# Editing a nanobody against a Bradyrhizobium DUF3253 protein

Target, a DUF3253 domain-containing protein from Bradyrhizobium: MTNETPGEAPTFDSTLRWDEVELPSPIAESDLDDVLFSVMQPQWRKTAMILVKADERCRERSWPIGLAVLAARVQALAEAGRIDHQGELRYWRFSEVRLKP

Starting nanobody: EVQLVESGGGLVQAGGSLRLSCAASGFTVSDYIMYWYRQAPGKQRVVVASILKPDDIDYSNSVKGRFTISRDNAKNTVYLQMNSLKPEDTAVYYCARADLSDYGVSLHWGQGTQVTVSS

Backbone model:
């Protein structure tokens, strides 16, 4: 009956999708994009590191933006082809992103 | 129980060097983003450096080129090599482990080690 294999089941860090997000005023989508691009590099960086650095930038601006929201935006940017990615982005320590050349 | 114990602080003249150590127990340091923060007198804690395996390392602009973060997985220890020290580097230095959740980053802090740079 049970289909669970606890030691083998994947545990995504977040499954929040960008179309589920409602940003608090006055923060625009482009404001988040500017933050995210500012912490990326042409070299591959771990998604987890990008999220942590973006969170630091949001905290500096007193923006109440959580990691799941930032990750949802990273996923959306990757799906739109605006950044490169490798690995499953929902596994923050096991995926990477970079600025497009 | 997660524990972080910093050591290696002290008094040093400007231009000198120190190496800080952060001995960790209760978790494997290479599995987490590890930080060094510092808190100067009367100031808030600010990030100095971060490391995530194997080579994702970041530094604050004020220490870039002078400080090097590293880890020794066999000793479960994170280091901060501090060269070309300046009086403005005087602070309590804290090791921290980042725990990531949907809502943000929470930090597990060590007790800190004092670094004093005299002119």
């Amino acid at each position: 009956m049970t289909n669970e294999t606890p030691g083998e089941a994947p545990t995504f860090d977040s499954t929040l999708r960008w179309d589920e997000v409602e940003l608090p005023s006055p923060i625009a989508e482009s404001d988040l994009d500017d933050v995210l691009f500012s912490v990326m590099q042409p070299q591959w960086r771990k998604t987890a590191m990008i999220l942590v650095k973006a969170d630091e930038r949001c905290r500096e601006r007193s923006w109440p933006i959580g990691l799941a929201v930032l990750a949802a935006r990273v996923q959306a940017l990757a799906e739109a082809g605006r950044i490169d990615h490798q690995g499953e982005l929902r596994y923050w320590r096991f995926s990477e992103v970079r600025l497009k050349p | 129980e997660v524990q972080l114990v910093e050591s290696g602080g002290g008094l040093v003249q400007a231009g000198g060097s120190l190496r800080l150590s952060c001995a960790a127990s209760g978790f494997t340091v290479s599995d987490y983003i590890m930080y060094w923060y510092r808190q100067a007198p009367g100031k808030q804690r600010v990030v100095v450096a971060s490391i995530l395996k194997p080579d994702d390392i970041d530094y604050s602009n004020s220490v870039k080129g002078r400080f090097t973060i590293s880890r020794d997985n066999a000793k479960n220890t994170v280091y901060l090599q501090m060269n070309s020290l300046k009086p403005e580097d005087t602070a309590v230095y804290y090791c921290a482990r980042a725990d990531l959740s949907d809502y943000g980053v929470s930090l597990h802090w060590g007790q800190g080690t004092q670094v004093t740079v005299s002119s």

The site on the target combines a nonpolar patch (A48, M49, V52, L67, A68, W92) with basic R45, K46, K53 and R93 and acidic D55 and E56. Residues are numbered sequentially along each chain, not by an antibody scheme. All structures and binding effects here are model predictions, and experiments might show something different.

## Design 1: D56->L

Binder D56, in CDR2, forms a salt bridge with target R45, hydrogen-bonds to the K46 backbone and rests against M49. With leucine there, the modelled interaction gets much weaker. No reliable pose emerges, plausibly because leucine can make neither polar contact.

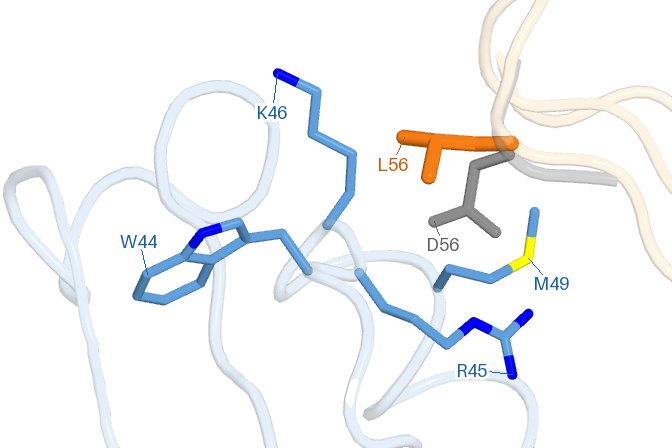
D56->L laid onto the earlier pose, with the old side chain gray, the new one orange and target R45, K46 and M49 blue. Here and below, any dashes link polar atoms that lie close in one sampled model; some don't hold up in repeat predictions, and the text doesn't count them.

## Design 2: L100->V and D102->F

In CDR3, binder L100 lies against target V52, L67 and W92, while binder D102 touches target A68 and bonds backbone to backbone with L67 and A68. The pair brings a large predicted loss and no dependable placement. Valine may fall short of the nonpolar patch, though either edit could be responsible.

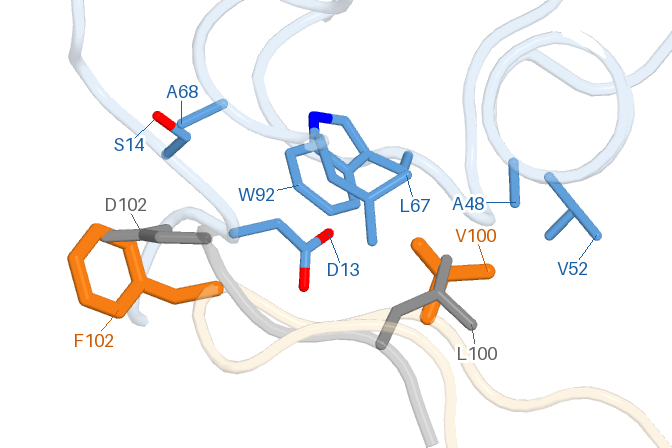
L100->V and D102->F near target V52, L67, A68 and W92.

## Design 3: D31->A and D58->G

The backbone of binder D31, in CDR1, hydrogen-bonds to target R93, and binder D58, in CDR2, forms a salt bridge with target K53. This design is expected to be a much weaker binder. Its pose is uncertain, and the missing charge pair is a possible cause.

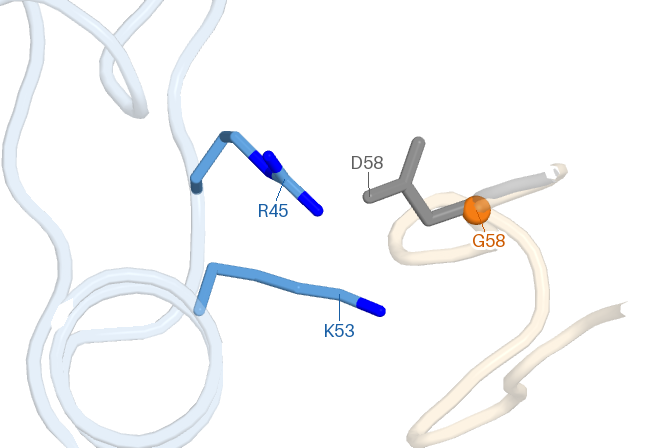
D58->G laid onto the earlier pose, with target R45 and K53.

## Design 4: L52->W and D102->G

Binder L52, in CDR2, leans on target K46, and binder D102 holds the target backbone at L67 and A68. The result is a predicted loss. Tryptophan covers target K46, A48 and M49, and binder Y35 gains packing with target E56. However, G102 loses the backbone bonds and only grazes target D13 and W92, and binder D56 loses its bond to target K46. The lost hydrogen bonds may outweigh the added packing.

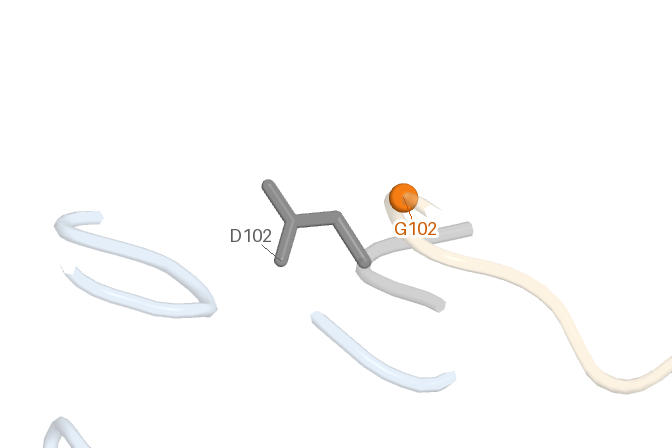
D102->G, with the old binder laid onto the new pose and no target residue near enough to draw.

## Design 5: I51->Y

Binder I51, in CDR2, only brushes target M49. Tyrosine makes the modelled interaction much weaker and leaves the pose unresolved. So slight a contact does not explain the result.

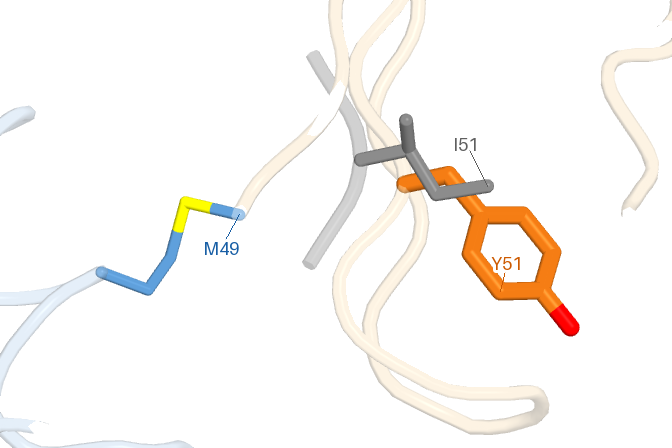
I51->Y beside target M49.

## Design 6: D31->E

This edit lengthens binder D31, whose backbone bonds to target R93, and keeps its charge. The variant is expected to be a weaker binder. E31 makes the same bond, so the contacts offer no explanation.

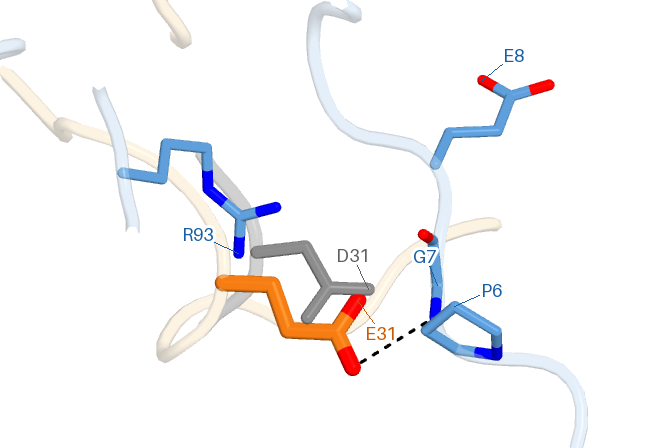
D31->E with target P6, G7, E8 and R93.

## Design 7: D31->Q and D56->F

Two binder acids become neutral: D31, bonded through its backbone to target R93, and D56, which meets target R45, K46 and M49. A large predicted loss follows, without a trustworthy pose. Losing the R45 salt bridge would fit both this result and design 1, although Q31 may contribute.

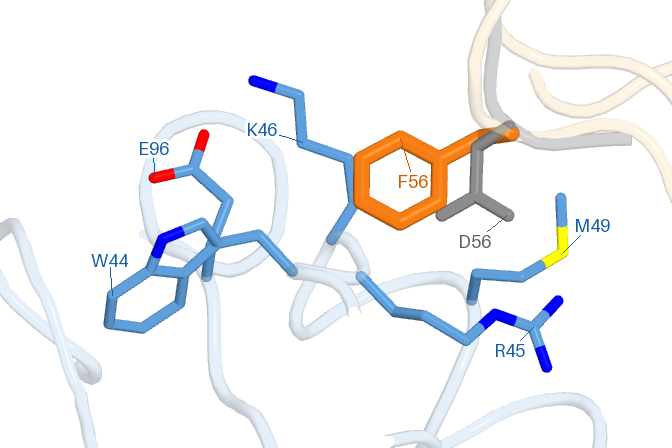
D56->F laid onto the earlier pose, with target R45, K46 and M49.

## Design 8: I51->F

Phenylalanine replaces binder I51, which is in marginal contact with target M49. The modelled interaction weakens sharply, and no clear pose is found. Since tyrosine behaves alike, the likely problem is ring bulk disturbing the nanobody's own packing around CDR2.

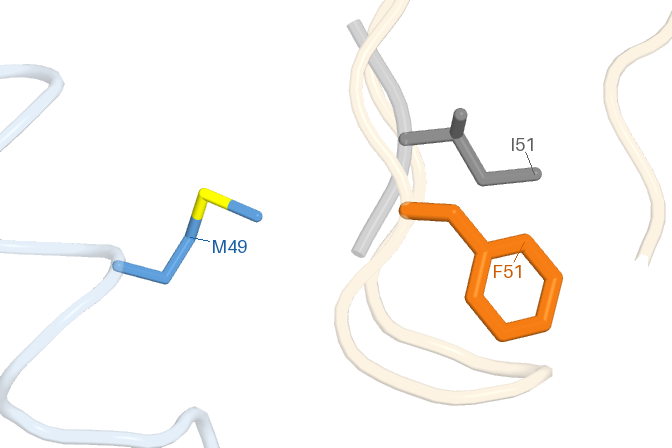
I51->F beside target M49.

## Design 9: L52->W and S101->T

Binder L52 contacts target K46, while S101 in CDR3 just skims target L67 and W92. Together the edits give a large predicted loss. The binder cannot be placed reliably, whereas it could with W52 in design 4. That casts some suspicion on threonine without isolating its effect.

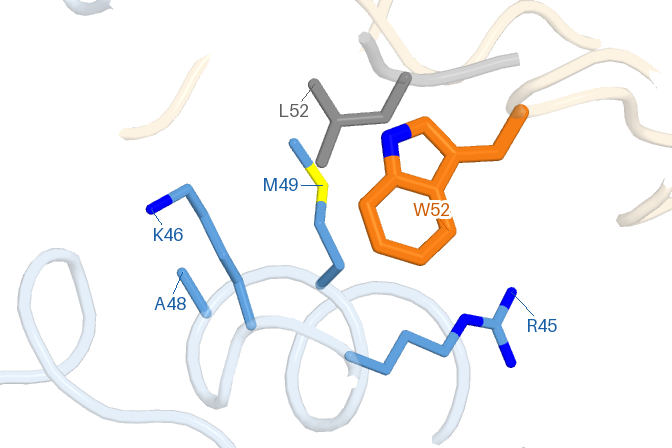
L52->W among target R45, K46, A48 and M49.

## Design 10: D102->M and V105->W

Both edits fall in CDR3, where D102 bonds to the target backbone at L67 and A68 and V105 sits against target L67. A much weaker binder is expected. There is no firm pose to inspect, but tryptophan may be too large to let the loop settle.

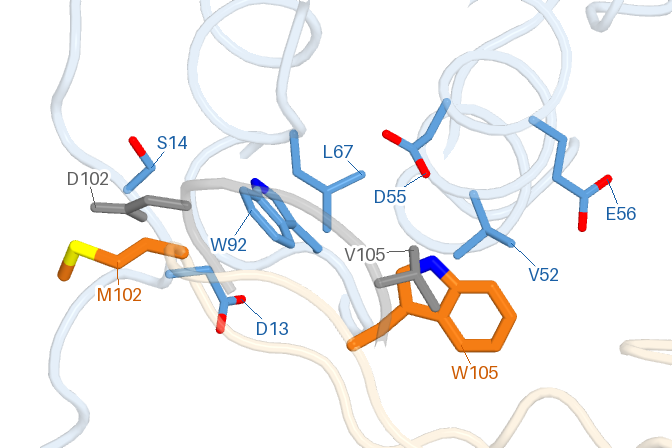
D102->M and V105->W near target V52, D55, L67 and W92.

## Design 11: Y35->W

Binder Y35, in CDR1, rests on target V52 and hydrogen-bonds to target E56. Exchanging its ring causes a large predicted loss, with the pose left in doubt. Tryptophan is wider and lacks the hydroxyl, so it probably cannot satisfy both partners.

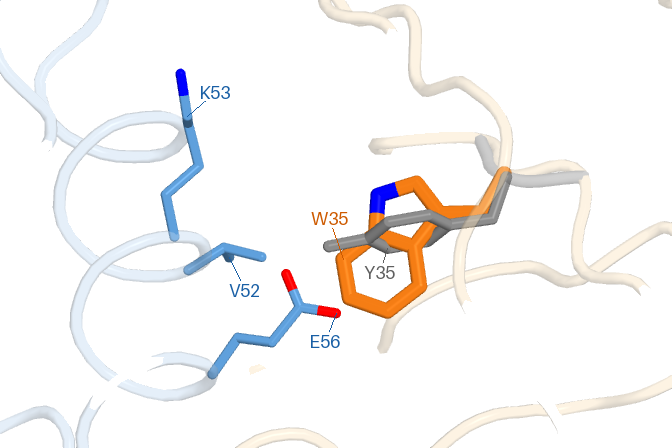
Y35->W with target V52, K53 and E56.

## Design 12: D58->G

This time the only edit removes the side chain of binder D58, which lies against target K53 and pairs with its charge. The modelled interaction gets much weaker, and the binder finds no convincing position. This edit alone could therefore account for design 3, probably through the lost salt bridge and perhaps added flexibility.

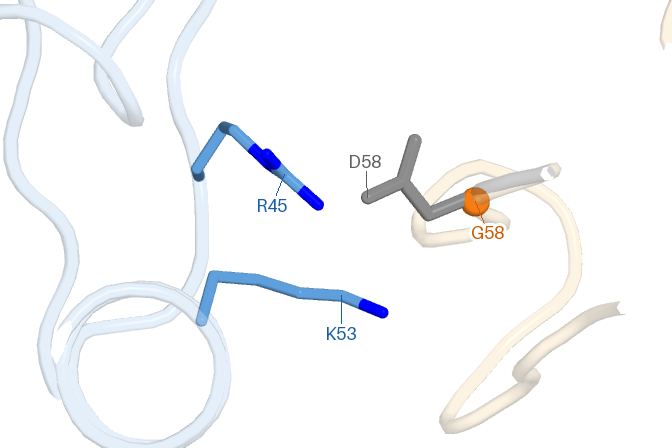
D58->G overlaid on the earlier pose, beside target R45 and K53.

## Design 13: L52->Y and D102->I

Binder L52 touches target K46, and binder D102 meets target A68 while bonding to the L67 and A68 backbone. The pair gives a large predicted gain, and both edits carry forward in the best design so far.

Y52 now spans target K46 and M49, and I102 keeps the contacts that aspartate made. Binder Y35 adds packing with target E56, and binder V105 with target V52 and D55, although binder D56 loses its bond to target K46. Broader coverage by the ring and removal of a charge beside the nonpolar patch may both help, but their effects cannot be separated.

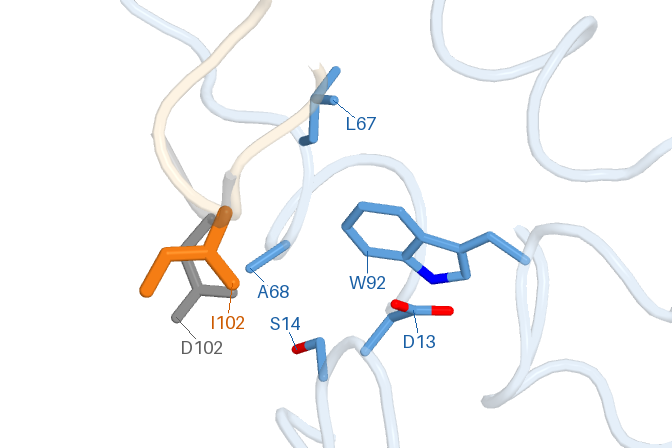
D102->I with target D13, S14, L67, A68 and W92.

## Design 14: I102->G and V105->P

In design 13, binder I102 bonds to the target backbone at L67 and A68. Binder V105 contacts target V52, D55 and L67, and its backbone bonds to target R59. Editing both is expected to give a much weaker binder, and no secure pose results. Flexible glycine and restrictive proline may together reshape CDR3.

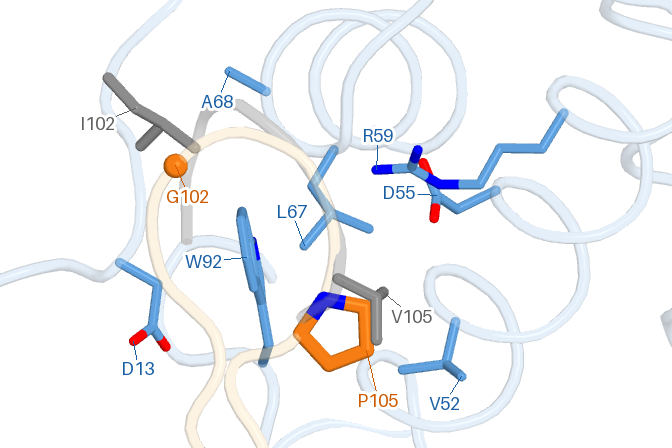
I102->G and V105->P near target V52, D55, R59, L67 and A68.

## Design 15: Y52->R and D58->A

Binder Y52 lies over target K46 and M49, and binder D58 now forms salt bridges with target R45 and K53. Against design 13, the predicted loss is large. The pose is unreliable, but both edits make CDR2 more positive, which probably suits this basic surface poorly.

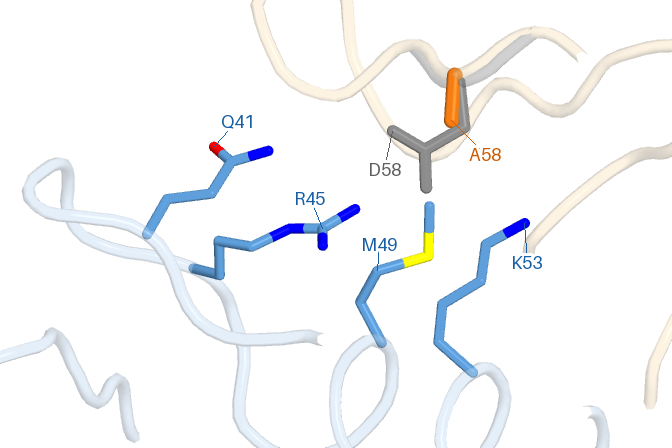
D58->A laid onto the earlier pose, with target Q41, R45, M49 and K53.

## Design 16: Y52->W and I102->Y

Larger side chains replace binder Y52, on target K46 and M49, and binder I102, at target L67 and A68. The modelled interaction becomes much weaker. W52 adds contacts with target A48 and R93. Y102 reaches target S14 and stays bonded to A68, but loses the backbone bond to L67, suggesting that the added bulk shifts CDR3.

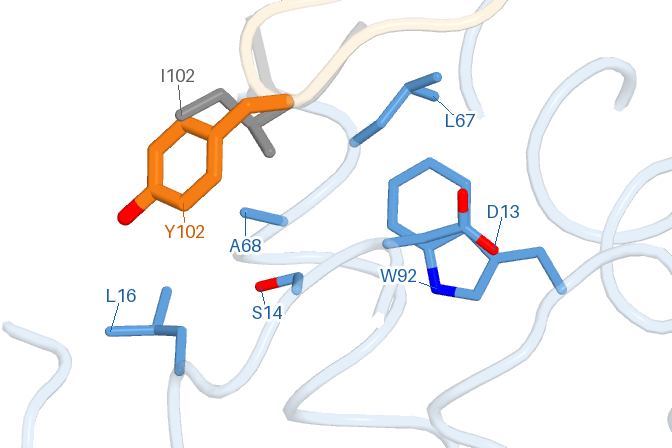
I102->Y among target S14, L67, A68 and W92.

## Design 17: I102->P

Proline replaces binder I102, which nestles against target A68 and bonds to the L67 and A68 backbone. This is expected to be a stronger binder than design 13, and it becomes the best design so far. P102 gives up the A68 packing yet keeps the backbone bonds. Proline has no amide hydrogen, so it presumably accepts them through its carbonyl, while its ring may hold the loop in a suitable shape.

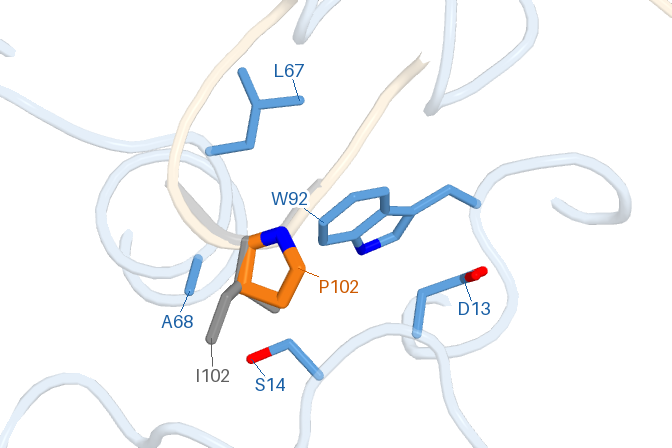
I102->P with target D13, S14, L67, A68 and W92.

## Design 18: I33->L and Y52->W

In design 17, binder I33 of CDR1 sits on target A48, M49 and V52, and binder Y52 covers target K46, A48 and M49. The edits bring a large predicted loss. L33 loses target A48, and W52 trades target K46 for R93. Binder K53 is no longer near the like-charged target R93, but that relief apparently cannot offset a poorer fit from one or both edits.

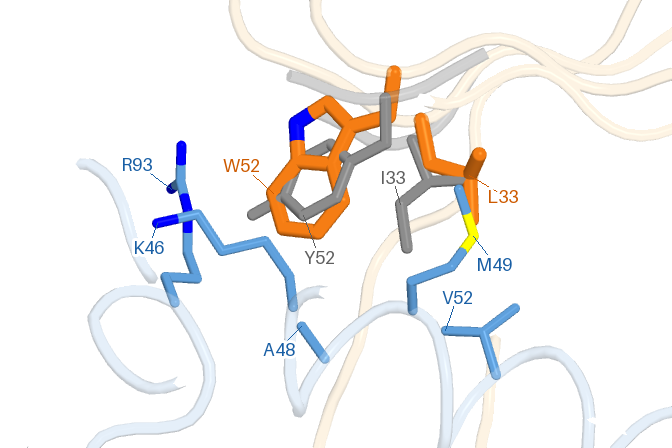
I33->L and Y52->W with target K46, A48, M49, V52 and R93.

## Design 19: G104->L

Binder G104, in CDR3, makes only glancing contact with target D55 and L67. With leucine, the modelled interaction is much weaker than in design 17. L104 merely grazes target L67, so the contacts explain little. The loop may need glycine's backbone freedom.

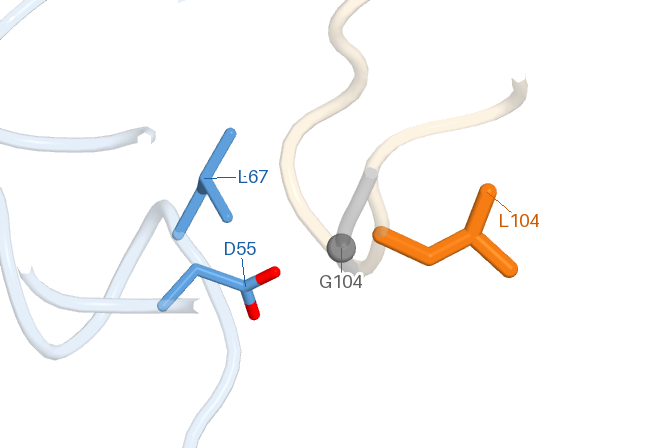
G104->L beside target D55 and L67.

## What this target wants from a binder

The best design overall is design 17, which carries L52->Y and D102->P and is expected to be a much stronger binder than the start.

Final nanobody: EVQLVESGGGLVQAGGSLRLSCAASGFTVSDYIMYWYRQAPGKQRVVVASIYKPDDIDYSNSVKGRFTISRDNAKNTVYLQMNSLKPEDTAVYYCARADLSPYGVSLHWGQGTQVTVSS

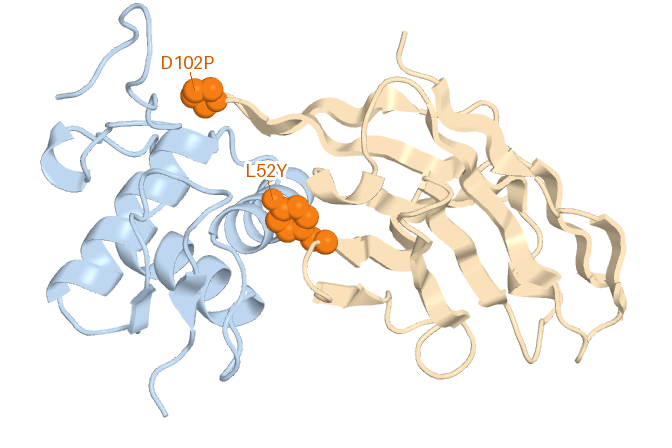
The final complex, with the target pale blue, the binder pale orange and the side chains that differ from the start as orange spheres.

The predictions favor acidic side chains at binder positions 56 and 58, facing target R45 and K53, and tyrosine at 35, reaching target V52 and E56. A single edit at any of these positions gives a large predicted loss. Tyrosine is also the favored residue at binder 52, over target K46, A48 and M49, although it is never tested alone.

Over the nonpolar patch, the favored design keeps aliphatic binder I33, L100 and V105, each edited only in pairs. At binder 102, what seems to matter is a backbone positioned to bond with target L67 and A68, and proline does best among the designs tried. Binder D31 also bonds through its backbone, to target R93, yet is preferred over glutamate.

The predictions argue against neutralizing binder D56 or D58, and against aromatic rings at 51, tryptophan at 35 and leucine at 104. Every design with tryptophan at 52 also shows a predicted loss, always alongside another edit, even where that ring touches more of the target.